Student: The site on this Turicibacter (2Fe-2S) ferredoxin domain-containing protein mixes exposed hydrophobic side chains with charges and amides. How can an antibody Fv cover the greasy patches while satisfying their polar neighbours?

Target: MKTLEELEQIRKRTLDDLHLRRLDQAPVKVVVGMGTCGIASGAREVLKAFVHEVNQQGLMNVMITQSGEFEVCGNEPVVEIFDHLGKTTYLQMNEEKAKHVVLEHLMNGKVVSEFTEDSTSI

Starting Fv: VH: QVQLQQPGAELVMPGASVKLSCKASGYTFTNLLMHWVKQRPGEGLEWIGEISPYFGSTNDNQKFKGKATLTVDKSSSTAYMQLSSLTSEDSAVYYCARNLPNGNTGQILGYWGQGTSVTVSS VL: DIQMTQSPSSLSASLGGKVTITCKASQDIRRLLAWYQHKPGKGPRLLIHYASNLEPGIPSRFSGSGSGRDYSFSISNLEPVDIATYYCLQSYKRLTFGAGTKLELK

Computed backbone of the complex, before any changes:
Amino acid sequence: MKTLEELEQIRKRTLDDLHLRRLDQAPVKVVVGMGTCGIASGAREVLKAFVHEVNQQGLMNVMITQSGEFEVCGNEPVVEIFDHLGKTTYLQMNEEKAKHVVLEHLMNGKVVSEFTEDSTSI
Amino acid sequence: QVQLQQPGAELVMPGASVKLSCKASGYTFTNLLMHWVKQRPGEGLEWIGEISPYFGSTNDNQKFKGKATLTVDKSSSTAYMQLSSLTSEDSAVYYCARNLPNGNTGQILGYWGQGTSVTVSS
Amino acid sequence: DIQMTQSPSSLSASLGGKVTITCKASQDIRRLLAWYQHKPGKGPRLLIHYASNLEPGIPSRFSGSGSGRDYSFSISNLEPVDIATYYCLQSYKRLTFGAGTKLELK
């Protein structure tokens, strides 16, 4: 049997989650590259920053993972985000850029193009 | 509870400028985009532009380039829109509106101010 | 820029009836479309996002559908409180409102 306090916490949590449940929460996958060059360039700090900020903002549809399967060195830390519009690849990431991507891309639906391959194309 | 407070009315002279305010409360101001929307009497809604309070960057409707300038003051949690070189065509109601979180589903204007009625008269 | 063509510009319908409003985009907007209700003297009210997702507190007699370029919005069992102007908004690239549909009751 739930206490009155527990019922109040459930109601508050439900109200806080209203937009997430109502907004057709298609899964979002964040993949942080954890190869040797990535780790040497701070990929663990980037992973921690994503986990922290996603939890701070209450983003329940975001799954954060890591992969050691790539890359050619030079662009690390690399983060790939998979959402309903496809894949976005962010390059040379750091803690501050991770917060930027969470706030703009994951919160506001706006890709941070200045951190993507498109901003580095020649 | 999220609130966007706008002054009710402004009376201004042709050729002058006016700076409209939108004071935000009930959320972390820097985390979500702020939008501005125009409606002339008897006409529809028209998007003017958006500003990221965290970065100060804007994305504008080309129609309002040179007419509207968007800024924020993080310390007061206030967004501003300055309208320059006012004419009778600028007489309208101007709304501020905030994104909903979880931008996977695009930009969704979930919270609106009550609007500021701007009247340009000689 | 993406153009939104909203039809019709106005409607007159009976209480208890059903109306349908359409918006056509100039290109695929990936269901990034919302519907707003606007009454004079108030800020607009969000009804539906992502083409078909009903907002909390909005009665189920409101509905939306569509994909690609073609989107529809319907109100069934019309009530006097539904007198308003309705707008679609695309948010795939920048933001574009439809021209609006003014709903009146007979």

Tutor: It needs close packing alongside well-placed hydrogen bonds. All structures and binding changes here are computed predictions, not measurements. HC and LC mark the binder's heavy and light chains, numbered sequentially along each; other residues are the target's. Each mutant is compared with the parent, the best design so far.

Student: What is the expected effect of LC Asn53→Val, in CDR-L2?

Tutor: Essentially none is expected. The asparagine only grazes target Leu23 and Asp24, and valine only grazes Arg22 and Asp24, so the added hydrophobic surface probably finds little to cover. Framework LC His49 also loses its packing against Leu23. The parent stays.

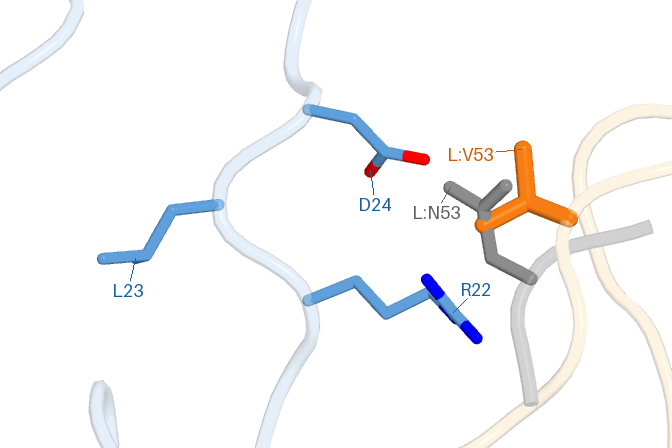
LC Asn53→Val near target Arg22, Leu23 and Asp24, with the old side chain gray, the new one orange and target residues blue. The close-ups each come from a single predicted structure, whose polar contacts are dashed; some don't hold up in repeat predictions, and the text doesn't count them.

Student: Estimate whether HC Tyr54→His, in CDR-H2, improves, impairs or maintains binding.

Tutor: It likely maintains it. The smaller ring still rests against target Leu103 but gives up Lys99. Elsewhere, HC Leu33 reaches Lys110, LC Arg30 hydrogen-bonds to the Leu85 backbone, and LC Tyr50 to His84. These gains may offset the loss, but the mutation is not kept.

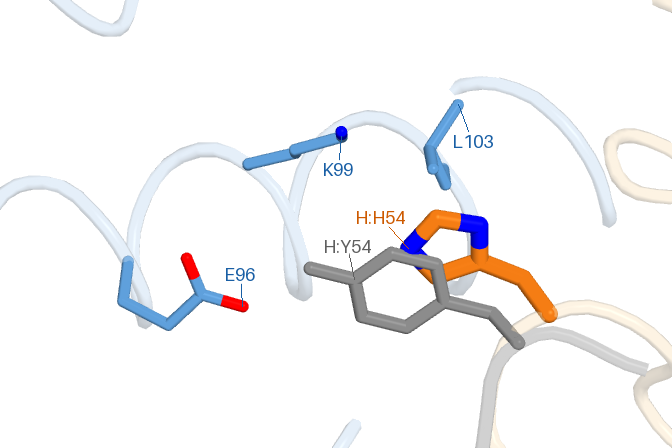
HC Tyr54→His with target Glu96, Lys99 and Leu103.

Student: Suppose LC Asn53→Leu is introduced. What happens to binding?

Tutor: Probably little change. Leucine trades asparagine's glancing contacts for no steady contact at all. The pose shifts, bringing LC Leu32 against target Leu85 and taking LC His49 off Leu23. Hydrophobicity seems to earn nothing here, and the parent stands.

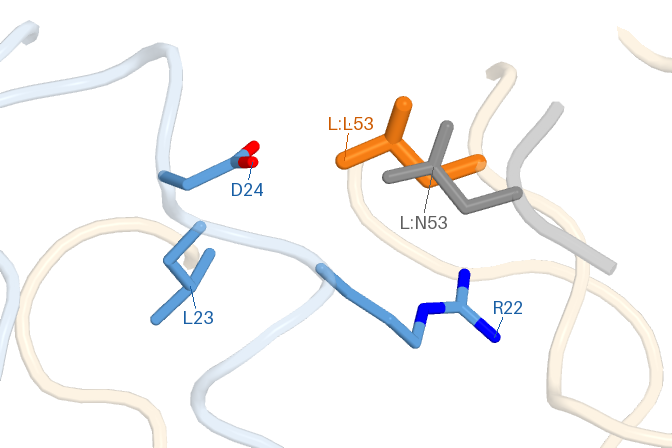
LC Asn53→Leu with target Arg22, Leu23 and Asp24.

Student: What should I expect from HC Leu32→Val, Phe55→Trp and Leu100→Ile together, one in each HC CDR?

Tutor: They are expected to diminish binding. In the parent, these residues cover target Met107, the His100 and Glu104 pair, and His19, respectively, all on helices. The mutant cannot be placed reliably and is dropped. Altered shapes may spoil the fit, but no single mutation can be blamed.

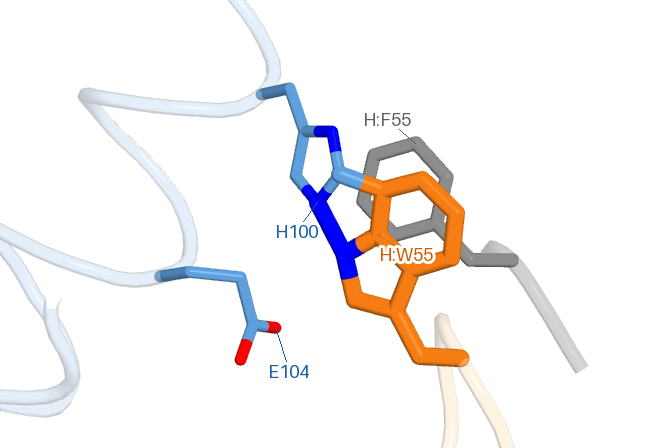
HC Phe55→Trp with target His100 and Glu104.

Student: Does HC Ile108→Pro, in CDR-H3, improve, impair or maintain binding?

Tutor: It likely impairs it. Isoleucine lies against target Leu23, whereas the proline mutant has no dependable binding geometry. Proline restricts the backbone and removes an amide hydrogen, which may distort the loop. The parent stays.

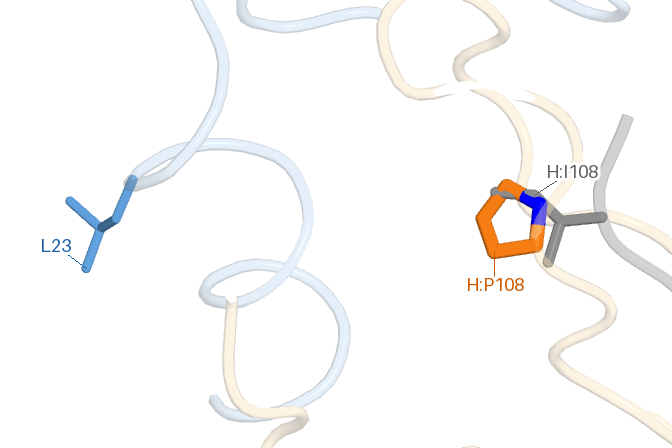
HC Ile108→Pro with target Leu23.

Student: What would happen with HC Leu32→Ser, in CDR-H1?

Tutor: Binding would probably change little. Leucine's packing against target Met107 goes, and serine merely brushes Asn108. LC His49 also leaves Leu23. In possible compensation, HC Leu33 meets Lys110, while LC Arg30 and LC Tyr50 hydrogen-bond to the Leu85 backbone and His84, respectively. HC Leu32 looks dispensable, although serine is not adopted.

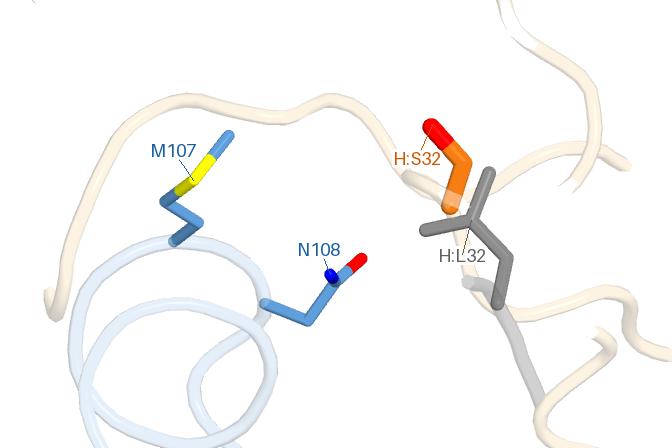
HC Leu32→Ser with target Met107 and Asn108.

Student: What is the expected effect of HC Leu32→Phe and Leu33→Phe in CDR-H1, with HC Gln107→Glu in CDR-H3?

Tutor: Weaker binding is expected. In the parent, HC Leu32 covers target Met107, HC Leu33 holds Asn108 through packing and a backbone hydrogen bond, and HC Gln107 skims Asn108, Gly109 and Lys110. No trustworthy pose emerges for the mutant, so it is discarded. The rings may crowd this patch, but their effect cannot be separated from the new charge.

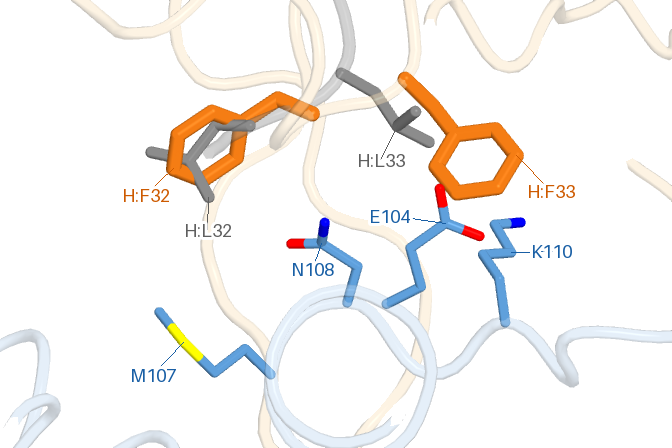
HC Leu33→Phe and Leu32→Phe with target Glu104, Met107, Asn108 and Lys110.

Student: Estimate whether HC Leu33→Ile helps, harms or maintains binding.

Tutor: It likely improves it greatly. Isoleucine keeps the backbone hydrogen bond and packing with target Asn108, and adds packing against Lys110. HC Glu50, that lysine's salt-bridge partner, now lies against it too, and LC Leu32 meets Leu85. Moving the branch closer to the backbone apparently improves the fit without adding bulk. This mutant becomes the parent.

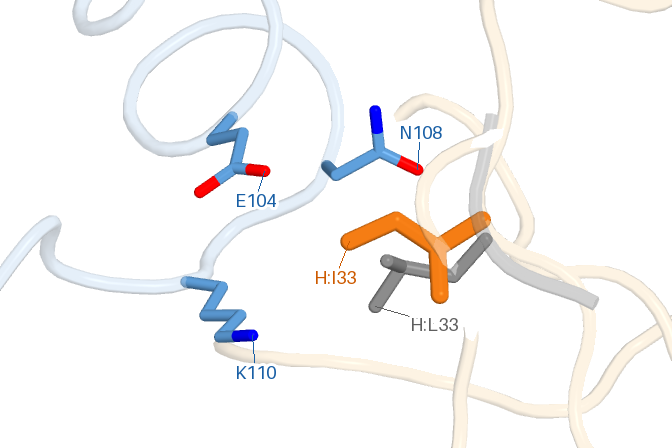
HC Leu33→Ile with target Glu104, Asn108 and Lys110.

Student: Suppose HC Tyr54→His, HC Thr105→Gly in CDR-H3, and LC Asn53→Glu arrive together. What happens?

Tutor: Binding would likely improve. Histidine keeps target Leu103 but loses tyrosine's packing and hydrogen bond with Lys99. Glycine gives up threonine's packing against His84, and glutamate sits near the like-charged Asp24. Those local changes do not explain the gain.

Elsewhere, HC Arg98 gains a salt bridge with Asp17, and HC Asn102 and HC Asn104 hydrogen-bond to the Met60 and His84 backbones, respectively. HC Glu50 loses its Lys110 packing, and HC Gly103 its backbone bond to Leu106. CDR-H3 may settle more favorably, but no one mutation earns the credit. All three carry forward.

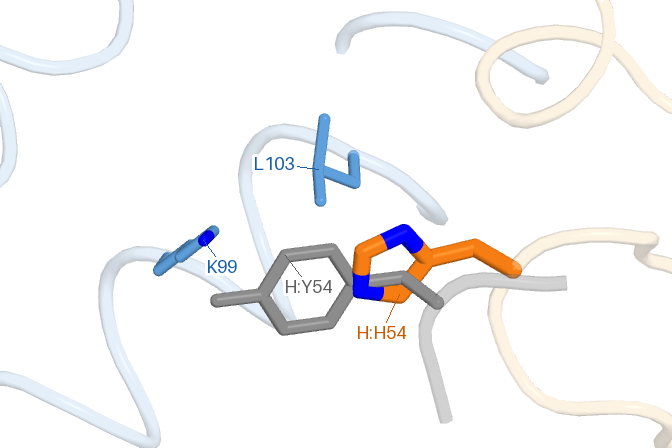
HC Tyr54→His with target Lys99 and Leu103.

Student: What is expected of HC Ser52→Thr and Ser57→Leu in CDR-H2, plus HC Gly106→Leu in CDR-H3?

Tutor: They are expected to diminish binding sharply. HC Ser52 hydrogen-bonds to target Glu104 and HC Ser57 to Lys110, while HC Gly106 sits lightly beside Asn108 and Gly109. The mutant has no reliable pose. Added bulk and a lost hydroxyl are plausible causes, though neither is isolated. The parent stays.

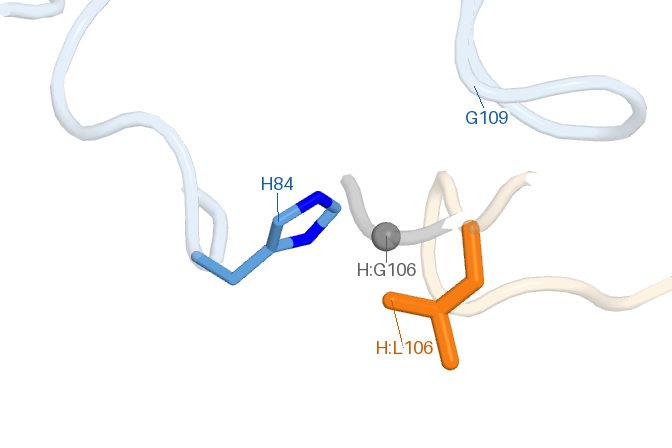
HC Gly106→Leu with target His84 and Gly109.

Student: Do HC Gly105→Thr, HC Gln107→Asn and LC Glu53→Arg together improve, impair or maintain binding?

Tutor: They likely impair it severely. The parent's glycine and glutamine only skim the target loops around Leu85 and Gly109. Arginine might seem a better neighbour for Asp24 than glutamate, yet the complex cannot be modelled with confidence. The contacts leave this loss unexplained, and the mutant is dropped.

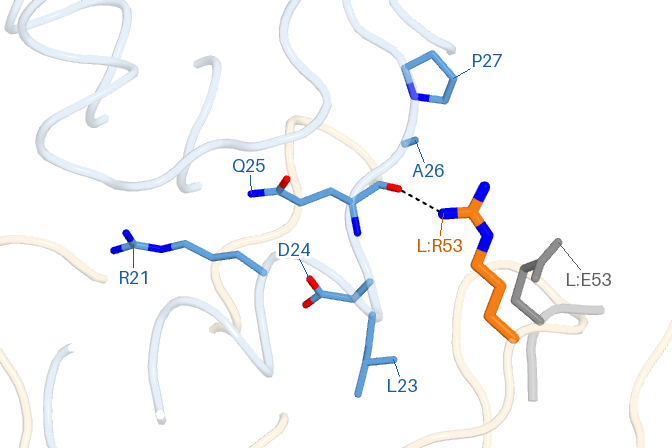
LC Glu53→Arg with target Arg21, Leu23, Asp24, Gln25, Ala26 and Pro27.

Student: Suppose HC Asn104→Gly is introduced into CDR-H3. What follows?

Tutor: Probably little change in binding. Asparagine nestles against target Val28 and His84 and hydrogen-bonds to the Ala26 and His84 backbones; glycine keeps only a backbone-to-backbone bond with His84. The pose shifts, removing both the HC Arg98 salt bridge and the like-charge pairing at LC Glu53. HC Glu50 and HC Gln107 now press against Lys110, and HC Gly106 gains a backbone bond with Gly109, perhaps balancing the losses. The parent is retained.

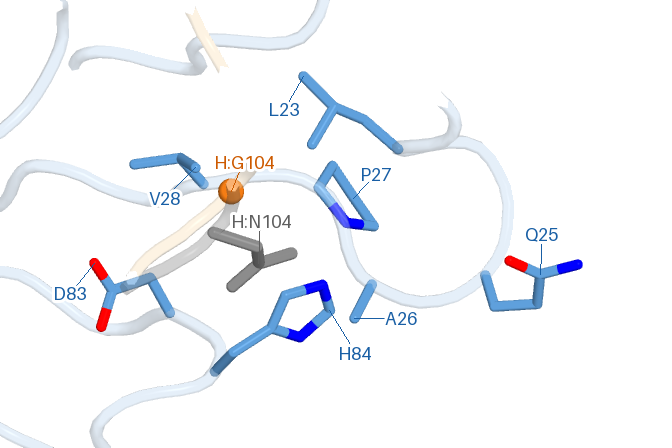
HC Asn104→Gly with target residues including Ala26, Val28, Asp83 and His84.

Student: What is the expected effect of LC Arg30→Trp, in CDR-L1?

Tutor: It is expected to diminish binding. Arginine hydrogen-bonds to the target His84 backbone and lies along Leu85, whereas tryptophan scarcely reaches Leu85. A flexible donor seems to suit this loop better than a rigid ring. HC Asn104 and HC Gly106 gain hydrogen bonds, but HC Pro101 loses Leu18 and Met107, and HC Asn102 loses Leu59. Arginine stays.

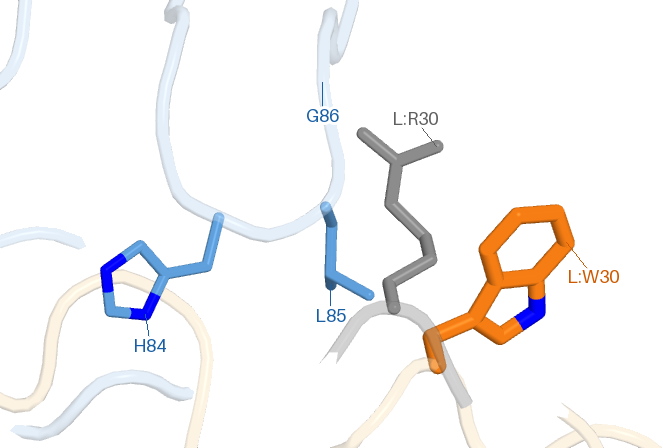
LC Arg30→Trp with target His84, Leu85 and Gly86.

Student: Estimate whether HC Ile108→Val improves, impairs or maintains binding.

Tutor: It likely improves it. In this parent, isoleucine only grazes target Arg22, and valine makes no steady contact, so the benefit is probably indirect. The pose shifts: HC Arg98 switches its salt bridge from Asp17 to Asp16, HC Leu100 meets His19, and HC Glu50 regains its Lys110 packing. HC Leu32 leaves Met107, and HC Pro101 leaves Leu18. Unlike proline, valine trims the side chain while preserving its branching and backbone amide hydrogen. It is kept.

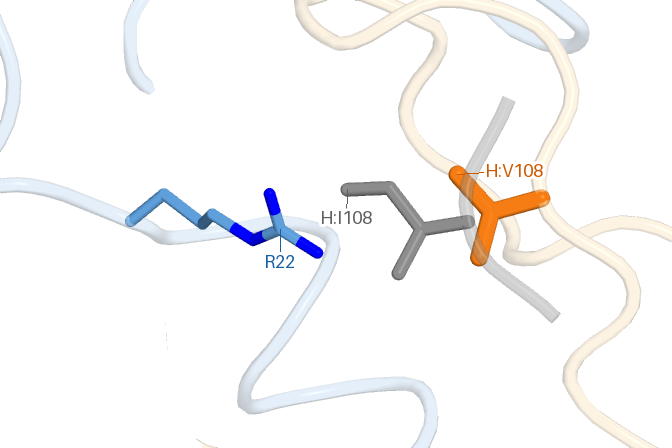
HC Ile108→Val with target Arg22.

Student: Which design is best overall?

Tutor: The one carrying HC Leu33→Ile, Tyr54→His, Thr105→Gly and Ile108→Val, with LC Asn53→Glu. It is predicted to bind far better than the start, through a confidently modelled interface.

Its sequence: VH: QVQLQQPGAELVMPGASVKLSCKASGYTFTNLIMHWVKQRPGEGLEWIGEISPHFGSTNDNQKFKGKATLTVDKSSSTAYMQLSSLTSEDSAVYYCARNLPNGNGGQVLGYWGQGTSVTVSS VL: DIQMTQSPSSLSASLGGKVTITCKASQDIRRLLAWYQHKPGKGPRLLIHYASELEPGIPSRFSGSGSGRDYSFSISNLEPVDIATYYCLQSYKRLTFGAGTKLELK

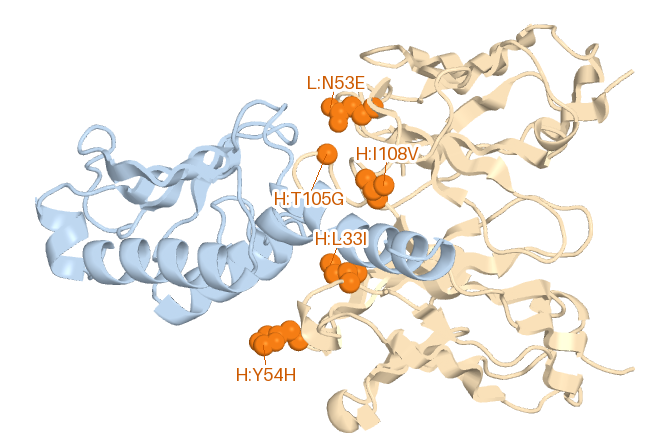
The whole final complex, with the target pale blue, the binder pale orange and side chains that differ from the start as orange spheres.

Student: So what does this target want from a binder?

Tutor: The predictions favor a close grip on target Asn108 and Lys110, with a branched aliphatic side chain at HC Ile33, a hydrogen-bonding amide at HC Asn99 and a carboxylate at HC Glu50. Along the helix bearing Leu103 and Glu104, they favor rings at HC His54 and HC Phe55 and a small hydroxyl at HC Ser52.

In CDR-H3, HC Asn102 and HC Gly103 pair backbones with Leu106 and Met107, nonpolar HC Leu100 and HC Pro101 cover His19, and HC Arg98 offers Asp16 a positive charge. Compact HC Val108 is preferred despite lacking steady contact. Beside His84 and Leu85, the predictions favor a long donor at LC Arg30, with packing from LC Leu32 and LC Tyr50.

They show no benefit from hydrophobic residues at LC position 53. They argue against proline at HC position 108, tryptophan at LC position 30 and, less certainly because those mutations come in groups, extra bulk facing the target from Glu104 to Lys110.